Fitting a nanobody to a helical face of thioredoxin

A helical protein surface that mixes hydrocarbon side chains with charged ones poses a double problem. A binder has to cover the nonpolar patches closely while leaving every nearby charge either in water or with a partner. The target here is thioredoxin from Paenibacillus aquistagni, and the binder is a nanobody of 113 residues. Nothing here is measured, as all structures and all effects on binding are computed.

Target sequence: MNEVSGEQVKAALREGTVLPLMDALYVYSPFCGTCRLAERLLEVVNESLPDCRLMKLNIMRHPDLAAQLRIKSVPCVIKWHSSHPEKQSKYIYAMHSVTHLYEELQGRFDQ

Starting nanobody: DVQLQASGGGSVQAGGSLRLSCVASQNVSSFELLGWYRQVPGSQRERVALIIGDRTNYAGSVEGRFTISRDNAKNSIYLQMNNLKPEDSAVYYCRAWKDEFYWGQGTQVTVSS

In silico complex, binder last:
Amino acid sequence: MNEVSGEQVKAALREGTVLPLMDALYVYSPFCGTCRLAERLLEVVNESLPDCRLMKLNIMRHPDLAAQLRIKSVPCVIKWHSSHPEKQSKYIYAMHSVTHLYEELQGRFDQ
Amino acid sequence: DVQLQASGGGSVQAGGSLRLSCVASQNVSSFELLGWYRQVPGSQRERVALIIGDRTNYAGSVEGRFTISRDNAKNSIYLQMNNLKPEDSAVYYCRAWKDEFYWGQGTQVTVSS
């Protein structure tokens, strides 16, 4: 999983260019106990979904982004439906299993 | 504990076929993920084909040529490899996920032009 910078994410949100940058974003903290397991599961899912560009963001390095991304807690995966702010993004907080995360992230997000 | 044993590797000319087998020490229906990975020396293991729940998933380089399948009665998964190419030469590993990852021992596939 490739890491993105907070500045790239901020620019993409401002310009409506999230989808050219990434299809999904895993948001984590290095001090989050459950994030280690979540990352292990997501690395497996990422290997299984070549058509889903999944990136990661260390929220500790970008504390202002939690509010901009509307994140309630970590670990969290945000899957964008489109780059348009008026359209729904999917927020995934449940890191139950490989199968669960695979089903949540596979395919394109339809309107 | 889970044990996985891969077999069926060998040497074949380009355009040929091979069938890999992987026998599990537990019922293969109990795993969330089953599949095949391959590795060329000096590279990381790469995904070839997976069964995840009810779905199958293939690397683009093998799609249409390789077929993964499961036989619950024999506690086995298979990889049917057709129209083999020299770039398919690698050590092939089976993998499973059930609360943690398990790897089988590798089986060598060599495709000569």

Residues are numbered sequentially along each chain, without an antibody numbering scheme. Every mutation is in the binder, and each variant is built on and compared with the baseline, the best design so far. The first baseline is the starting nanobody, which cannot be placed reliably on the target.

With Ile52 to Phe, in the binder's CDR2 loop, the predicted association with the target seems to deteriorate. An aromatic ring replaces a branched aliphatic side chain, but neither design settles into a dependable position, so there are no contacts to explain the loss. Ile52 stays.

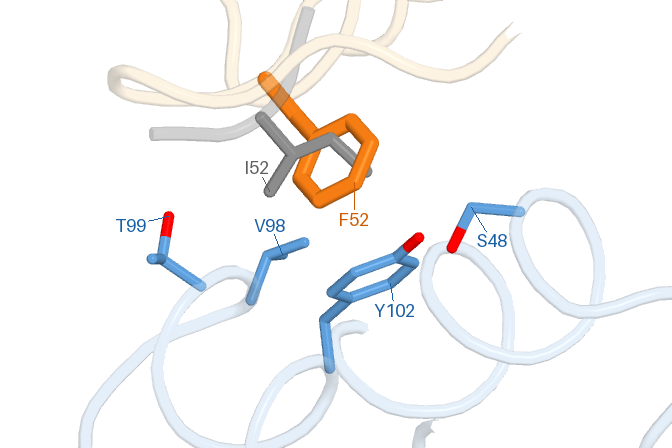
Ile52 to Phe near the target's Ser48, Val98, Thr99 and Tyr102, with the old side chain gray, the new one orange and target residues blue. Throughout, dashed lines are the polar contacts of just the one model drawn; the text goes by what most predictions agree on, which may be fewer bonds.

After Ile52 to Gly, Gly53 to Ser and Asn57 to Ser in CDR2, together with Phe101 to Tyr in CDR3, the binder shows a loss in computed affinity. Its placement remains uncertain, and the loss cannot be assigned to any one mutation. None is kept.

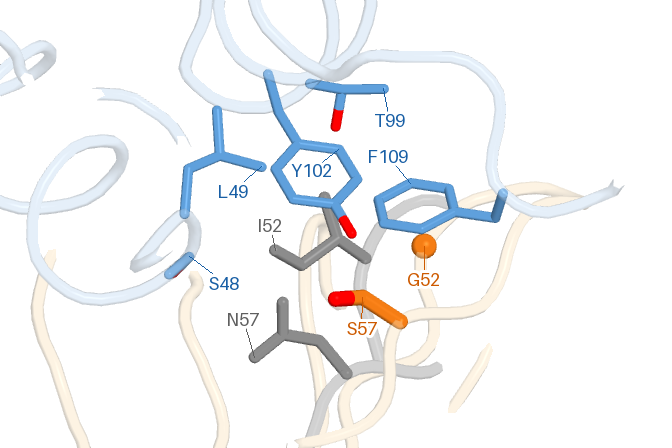
Asn57 to Ser and Ile52 to Gly, with the target's Ser48, Leu49, Thr99 and Tyr102.

Incorporating Ile52 to Tyr is predicted to reduce affinity. The ring now carries a hydroxyl, yet like Phe it yields no trustworthy complex to interpret. The baseline is unchanged.

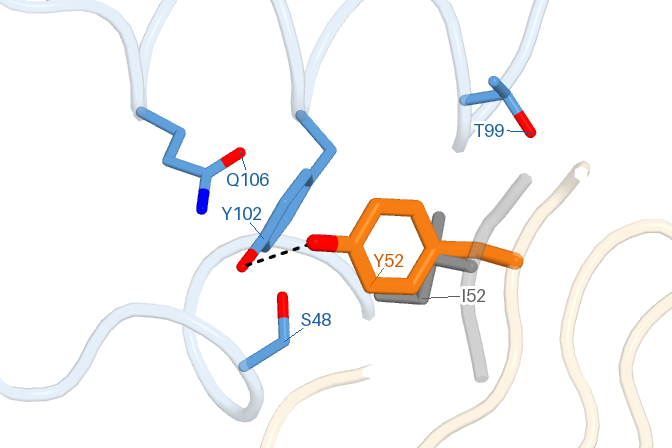
Ile52 to Tyr, with the target's Ser48, Thr99, Tyr102 and Gln106.

Modelled engagement of the target by the Trp97 to His variant wanes. This CDR3 mutation trades a broad, mostly nonpolar ring system for a small polar one. With the binding mode unresolved, what the Trp offers cannot be seen, but it stays.

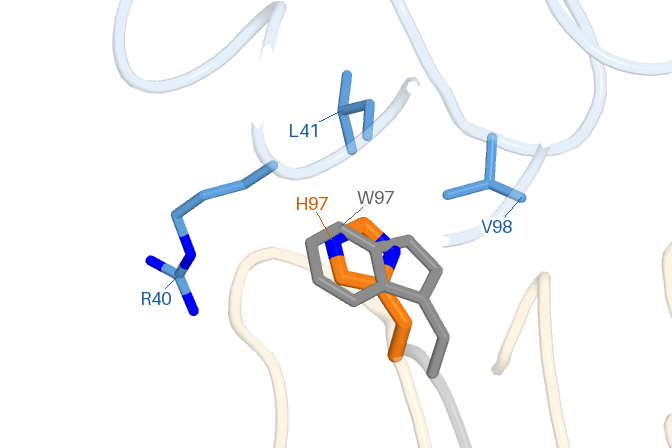
Trp97 to His, with the target's Arg40, Leu41 and Val98.

If Arg55 to His is engineered into CDR2, the target is expected to find the binder a far tighter partner. A well-defined complex appears for the first time. His55 lies against the target's Tyr102 and Glu103 and hydrogen bonds to Glu103. Arg could also pair with a glutamate, so the advantage is probably one of shape, a compact ring being able to pack and hydrogen bond at short range. This variant becomes the baseline.

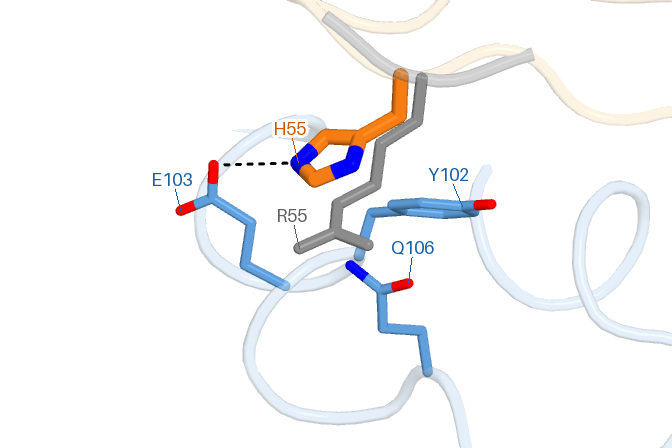
Arg55 to His, with the target's Tyr102, Glu103 and Gln106.

Introduced into the new baseline, Thr56 to Glu produces no appreciable change in predicted binding. Thr56 only grazes the target's Tyr102, and Glu56 makes no lasting contact, which suggests that this CDR2 position contributes little. In CDR1, the binder's Glu32 gains packing against the target's Val98, with no net benefit. Thr56 is retained.

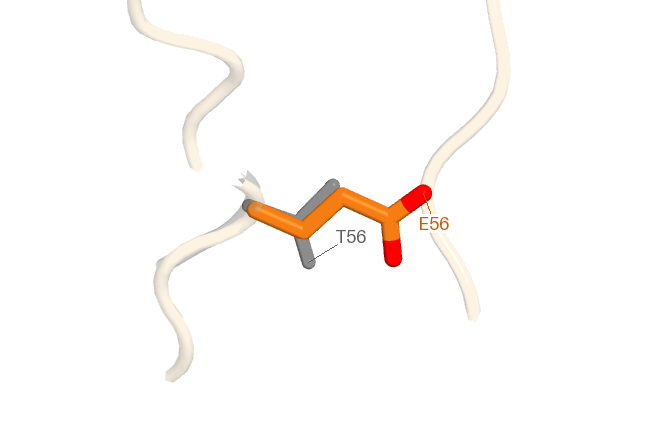
Thr56 to Glu, with no target residue close enough to be drawn.

With Asp99 to Trp, in CDR3, the modelled association seems to hold. The backbone at this position hydrogen bonds to the target's Arg40 before and after. The indole adds packing against the target's Leu37, and the binder's Glu32 again meets the target's Val98, but the extra contact brings no clear return. Asp99 stays.

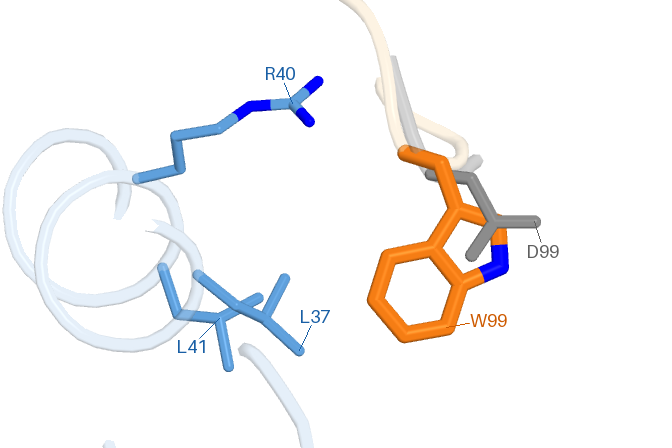
Asp99 to Trp, with the target's Leu37, Arg40 and Leu41.

After Phe101 to Tyr, this time alone, the binder shows a gain in predicted affinity over the baseline. The ring still rests on the target's Val44, and the new hydroxyl hydrogen bonds to the target's Glu47. A ring with a polar edge plausibly suits this border between hydrocarbon and charge. The binder's Glu32 also packs against the target's Val98, although that contact has already appeared without a gain. Tyr101 is carried forward.

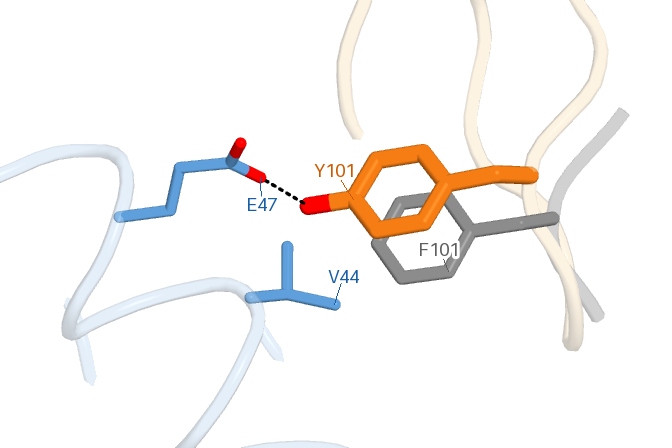
Phe101 to Tyr, with the target's Val44 and Glu47.

Incorporating Asp54 to Arg is expected to leave affinity essentially unaltered. Asp54, in CDR2, has no persistent contact, and Arg54 merely brushes the target's Glu103. Reversing the charge near an acid looks attractive, but a pairing this loose probably gains little over contact with water. The mutation is dropped.

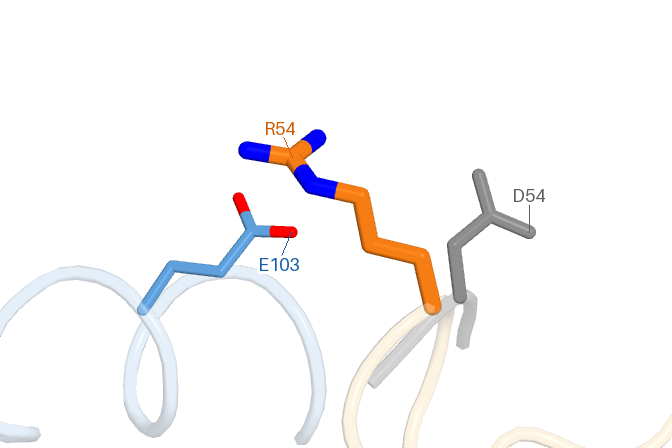
Asp54 to Arg, with the target's Glu103.

For the variant combining Glu32 to Met, His55 to Leu, Trp97 to Ile and Glu100 to Asp, computed engagement wanes sharply. The complex is no longer well defined. In the baseline, Glu32 hydrogen bonds to the target's Thr99 and to the backbone of its Val98 and Thr99. His55 hydrogen bonds to the target's Glu103 and Gln106, Trp97 covers the target's Leu41, Val44 and Val98, and Glu100 only skims the target's Arg40. Met and Leu side chains cannot supply those hydrogen bonds, and Ile offers less surface than Trp. Any of these could matter, and all four mutations are discarded.

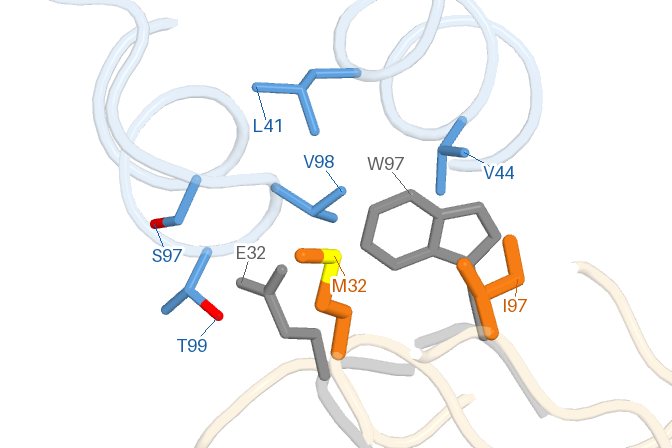
Glu32 to Met and Trp97 to Ile, laid onto the baseline's pose, with the target's Leu41, Val44, Ser97, Val98 and Thr99.

If Ile52 to Tyr is engineered into the present baseline, the target is predicted to find it a much looser partner. Ile52 packs against the target's Tyr102, whereas the variant has no reliable placement. The likely reason is that the space beside that ring cannot take a long, rigid aromatic. Ile52 stays.

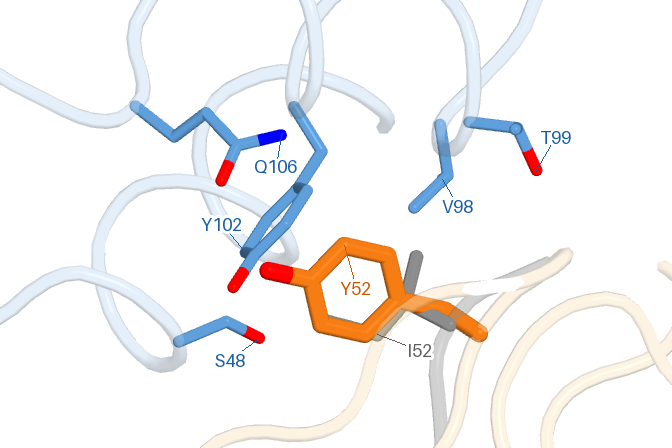
Ile52 to Tyr, laid onto the baseline's pose, with the target's Ser48, Val98, Thr99 and Tyr102.

Introduced together, Ile52 to Leu, Gly53 to Asp, Trp97 to Asp and Asp99 to Phe produce a large loss in predicted binding. Again no dependable complex forms. Asp97 would put a charge on the nonpolar patch that Trp covers, and Asp53 adds a side chain where Gly lightly touches the target's Thr99. These are reasonable suspects, but neither is isolated, nor is the effect of Leu52. The baseline stands.

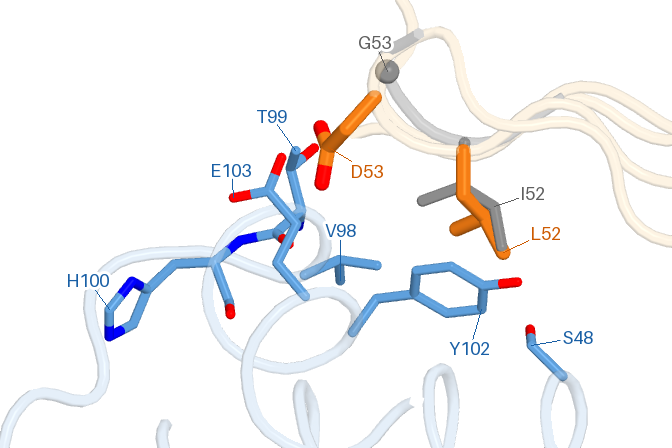
Ile52 to Leu and Gly53 to Asp, laid onto the baseline's pose, with the target's Ser48, Thr99, Tyr102 and Glu103.

With Tyr101 to Trp, the computed association seems to hold. Trp keeps the packing on the target's Val44 but lacks the hydrogen bond to its Glu47, and the binder's Trp97 loses contact with the target's Leu41. The hydrogen bond is therefore unlikely to be essential, and the larger ring may make up for it. Tyr101 is retained.

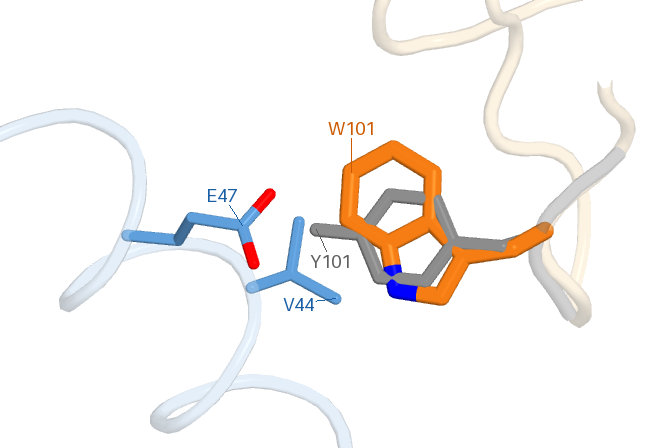
Tyr101 to Trp, with the target's Val44 and Glu47.

After Glu32 to Phe, His55 to Gln, Arg95 to Tyr and Tyr101 to Ile, the binder shows a loss in modelled affinity. It also docks differently. Phe32 sits among the target's Ala66, Ile71, Lys72, Ser73 and Val74, Gln55 meets the target's Phe31 and Met60, and Ile101 rests on the target's Ala67, which Tyr95 just reaches. Gone are the hydrogen bonds of Glu32, His55 and Tyr101, and the salt bridge from Arg95 in CDR3 to the target's Glu47. These polar pairings may collectively specify where the nanobody sits. The variant is set aside.

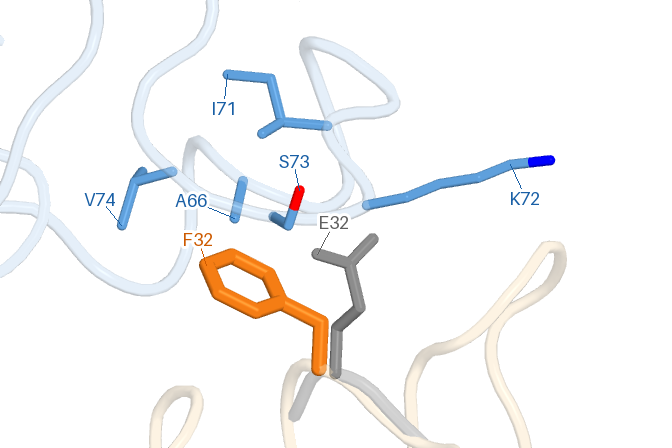
Glu32 to Phe, with the old binder laid onto the new pose, beside the target's Ala66, Ile71, Lys72, Ser73 and Val74.

Incorporating Ile52 to Phe into this baseline is predicted to reduce affinity greatly. The packing of Ile against the target's Tyr102 gives way to an unresolved complex. Since Phe behaves like Tyr, the difficulty appears to be the ring's bulk rather than the hydroxyl. Ile52 again stays.

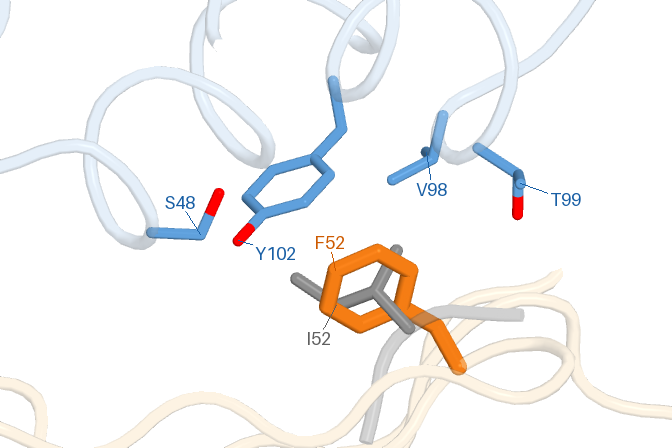
Ile52 to Phe, with the target's Ser48, Val98, Thr99 and Tyr102.

Predicted engagement by the Asp99 to Gly variant persists almost unchanged. The backbone hydrogen bond to the target's Arg40 survives, although the binder's Trp97 slips off the target's Leu41. Asp, Trp and Gly all perform similarly here, as would be expected of a position that binds through its main chain. Asp99 remains.

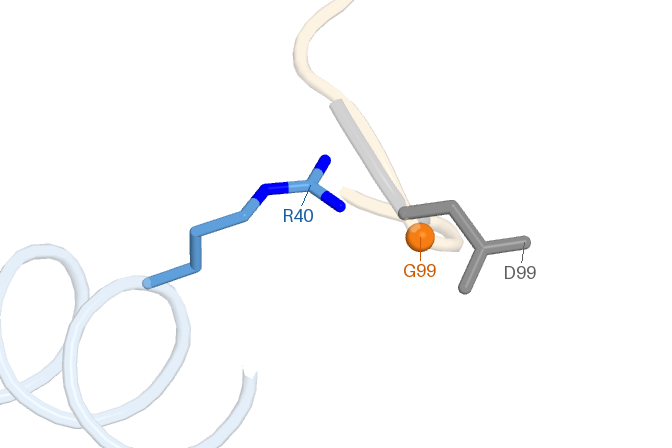
Asp99 to Gly, with the target's Arg40.

If Asn57 to Trp is engineered into CDR2, the target is expected to find the binder a far looser partner. Asn57 hydrogen bonds to the target's Tyr102 and to the backbone of its Ser48, while Trp57 only packs against the target's Pro50. The binder's framework Arg47 gains packing and a backbone hydrogen bond with the target's Glu47, but His55 stops packing against the target's Glu103. A small amide seems to fasten CDR2 in a way that an indole cannot, and Asn57 is kept.

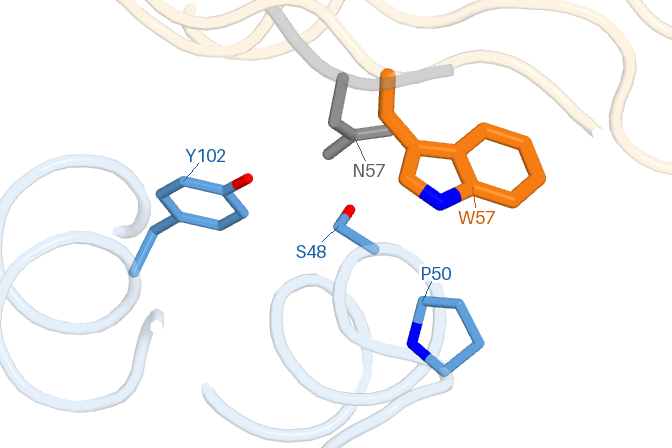
Asn57 to Trp, with the target's Ser48, Pro50 and Tyr102.

Introduced together, Ser30 to Thr and Leu33 to Val in CDR1, Ile52 to Val in CDR2 and Lys98 to Arg in CDR3 produce a gain in predicted binding. Positions 30 and 98 of the binder make no sustained contact before or after. Val52 keeps the packing on the target's Tyr102. Val33, like Leu, lightly touches the target's Val44 and Ser48, and now its Val98 too. Smaller side chains may let the surfaces sit closer, but the contacts change too little to explain the gain or to credit one mutation. All four enter the baseline.

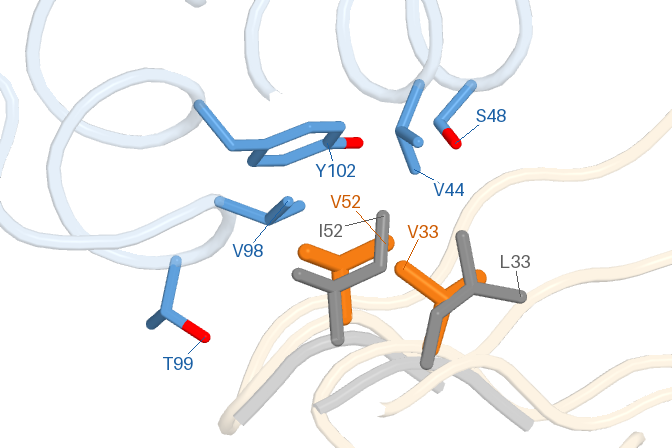
Ile52 to Val and Leu33 to Val, with the target's Val44, Ser48, Val98, Thr99 and Tyr102.

With Val33 to Leu, Val52 to Ile, Trp97 to Phe and Glu100 to Asp, the modelled association seems to deteriorate severely. Leu33 loses the light touch on the target's Val98, Ile52 still meets its Tyr102, and Phe97 covers its Leu41, Val44 and Val98 just as Trp does. Asp100 even gains a salt bridge to the target's Arg40, while His55 loses packing against the target's Gln106. These modest shifts do not account for so large a drop. The smaller ring at 97 may fill the patch less well, but it is not tested alone. None of these mutations is kept.

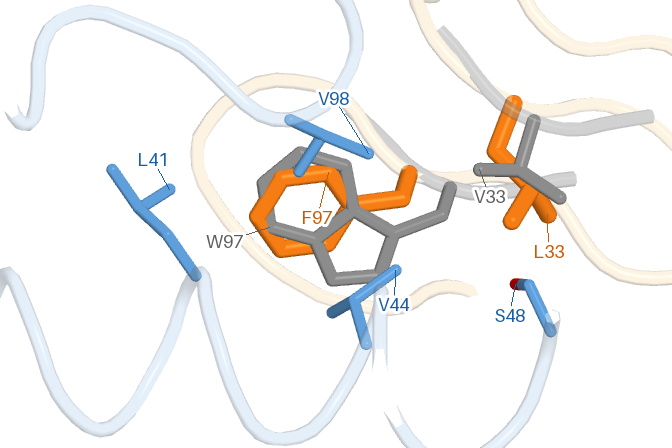
Trp97 to Phe and Val33 to Leu, with the target's Leu41, Val44, Ser48 and Val98.

The best design overall carries Ser30 to Thr, Leu33 to Val, Ile52 to Val, Arg55 to His, Lys98 to Arg and Phe101 to Tyr. It forms a well-defined modelled complex and is predicted to bind far better than the starting nanobody.

Final nanobody: DVQLQASGGGSVQAGGSLRLSCVASQNVSTFEVLGWYRQVPGSQRERVALIVGDHTNYAGSVEGRFTISRDNAKNSIYLQMNNLKPEDSAVYYCRAWRDEYYWGQGTQVTVSS

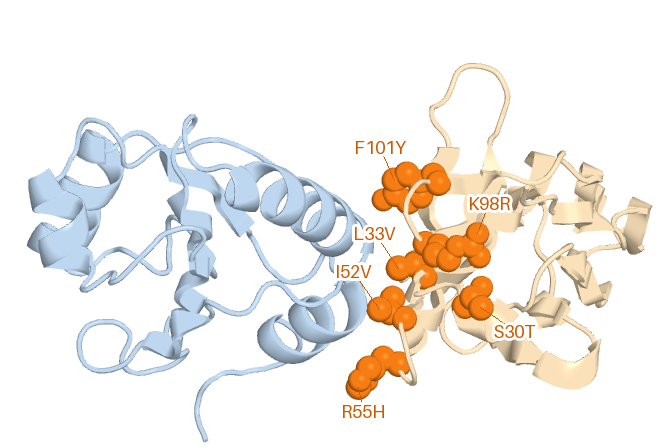
The whole final complex, with the target pale blue, the binder pale orange and the side chains that differ from the start as orange spheres.

The predictions favor a binder that covers the target's nonpolar patch and rings it with well-placed polar groups. Trp97 lies over the target's Leu41, Val44 and Val98, and every variant replacing it fares worse, though only His is tested alone. Position 101 favors Tyr or Trp against the target's Val44. In the final complex Tyr101 keeps that packing without the hydrogen bond to the target's Glu47, which pairs instead with the binder's Arg95 and framework Tyr37.

Around the target's Tyr102, the predictions favor compact side chains: Val or Ile at 52, Asn at 57 to hydrogen bond with that tyrosine and the Ser48 backbone, and His at 55 to pack and hydrogen bond with the target's Glu103 and Gln106. The binder's Glu32 supplies hydrogen bonds to the target's Ser97 to Thr99 stretch, while its Leu50 and Arg47 rest on the target's Ser48 and Pro50, respectively. Binder positions 54, 56 and 99 tolerate the substitutions tried, with 99 holding the target's Arg40 through its backbone.

The changes to avoid, on these predictions, are an aromatic ring at 52, a bulky replacement for Asn57, a smaller or charged residue at 97, and removing several polar anchors at once. An added contact is not enough reason to keep a mutation, since new packing and even a new salt bridge appear in variants predicted to bind no better or much worse.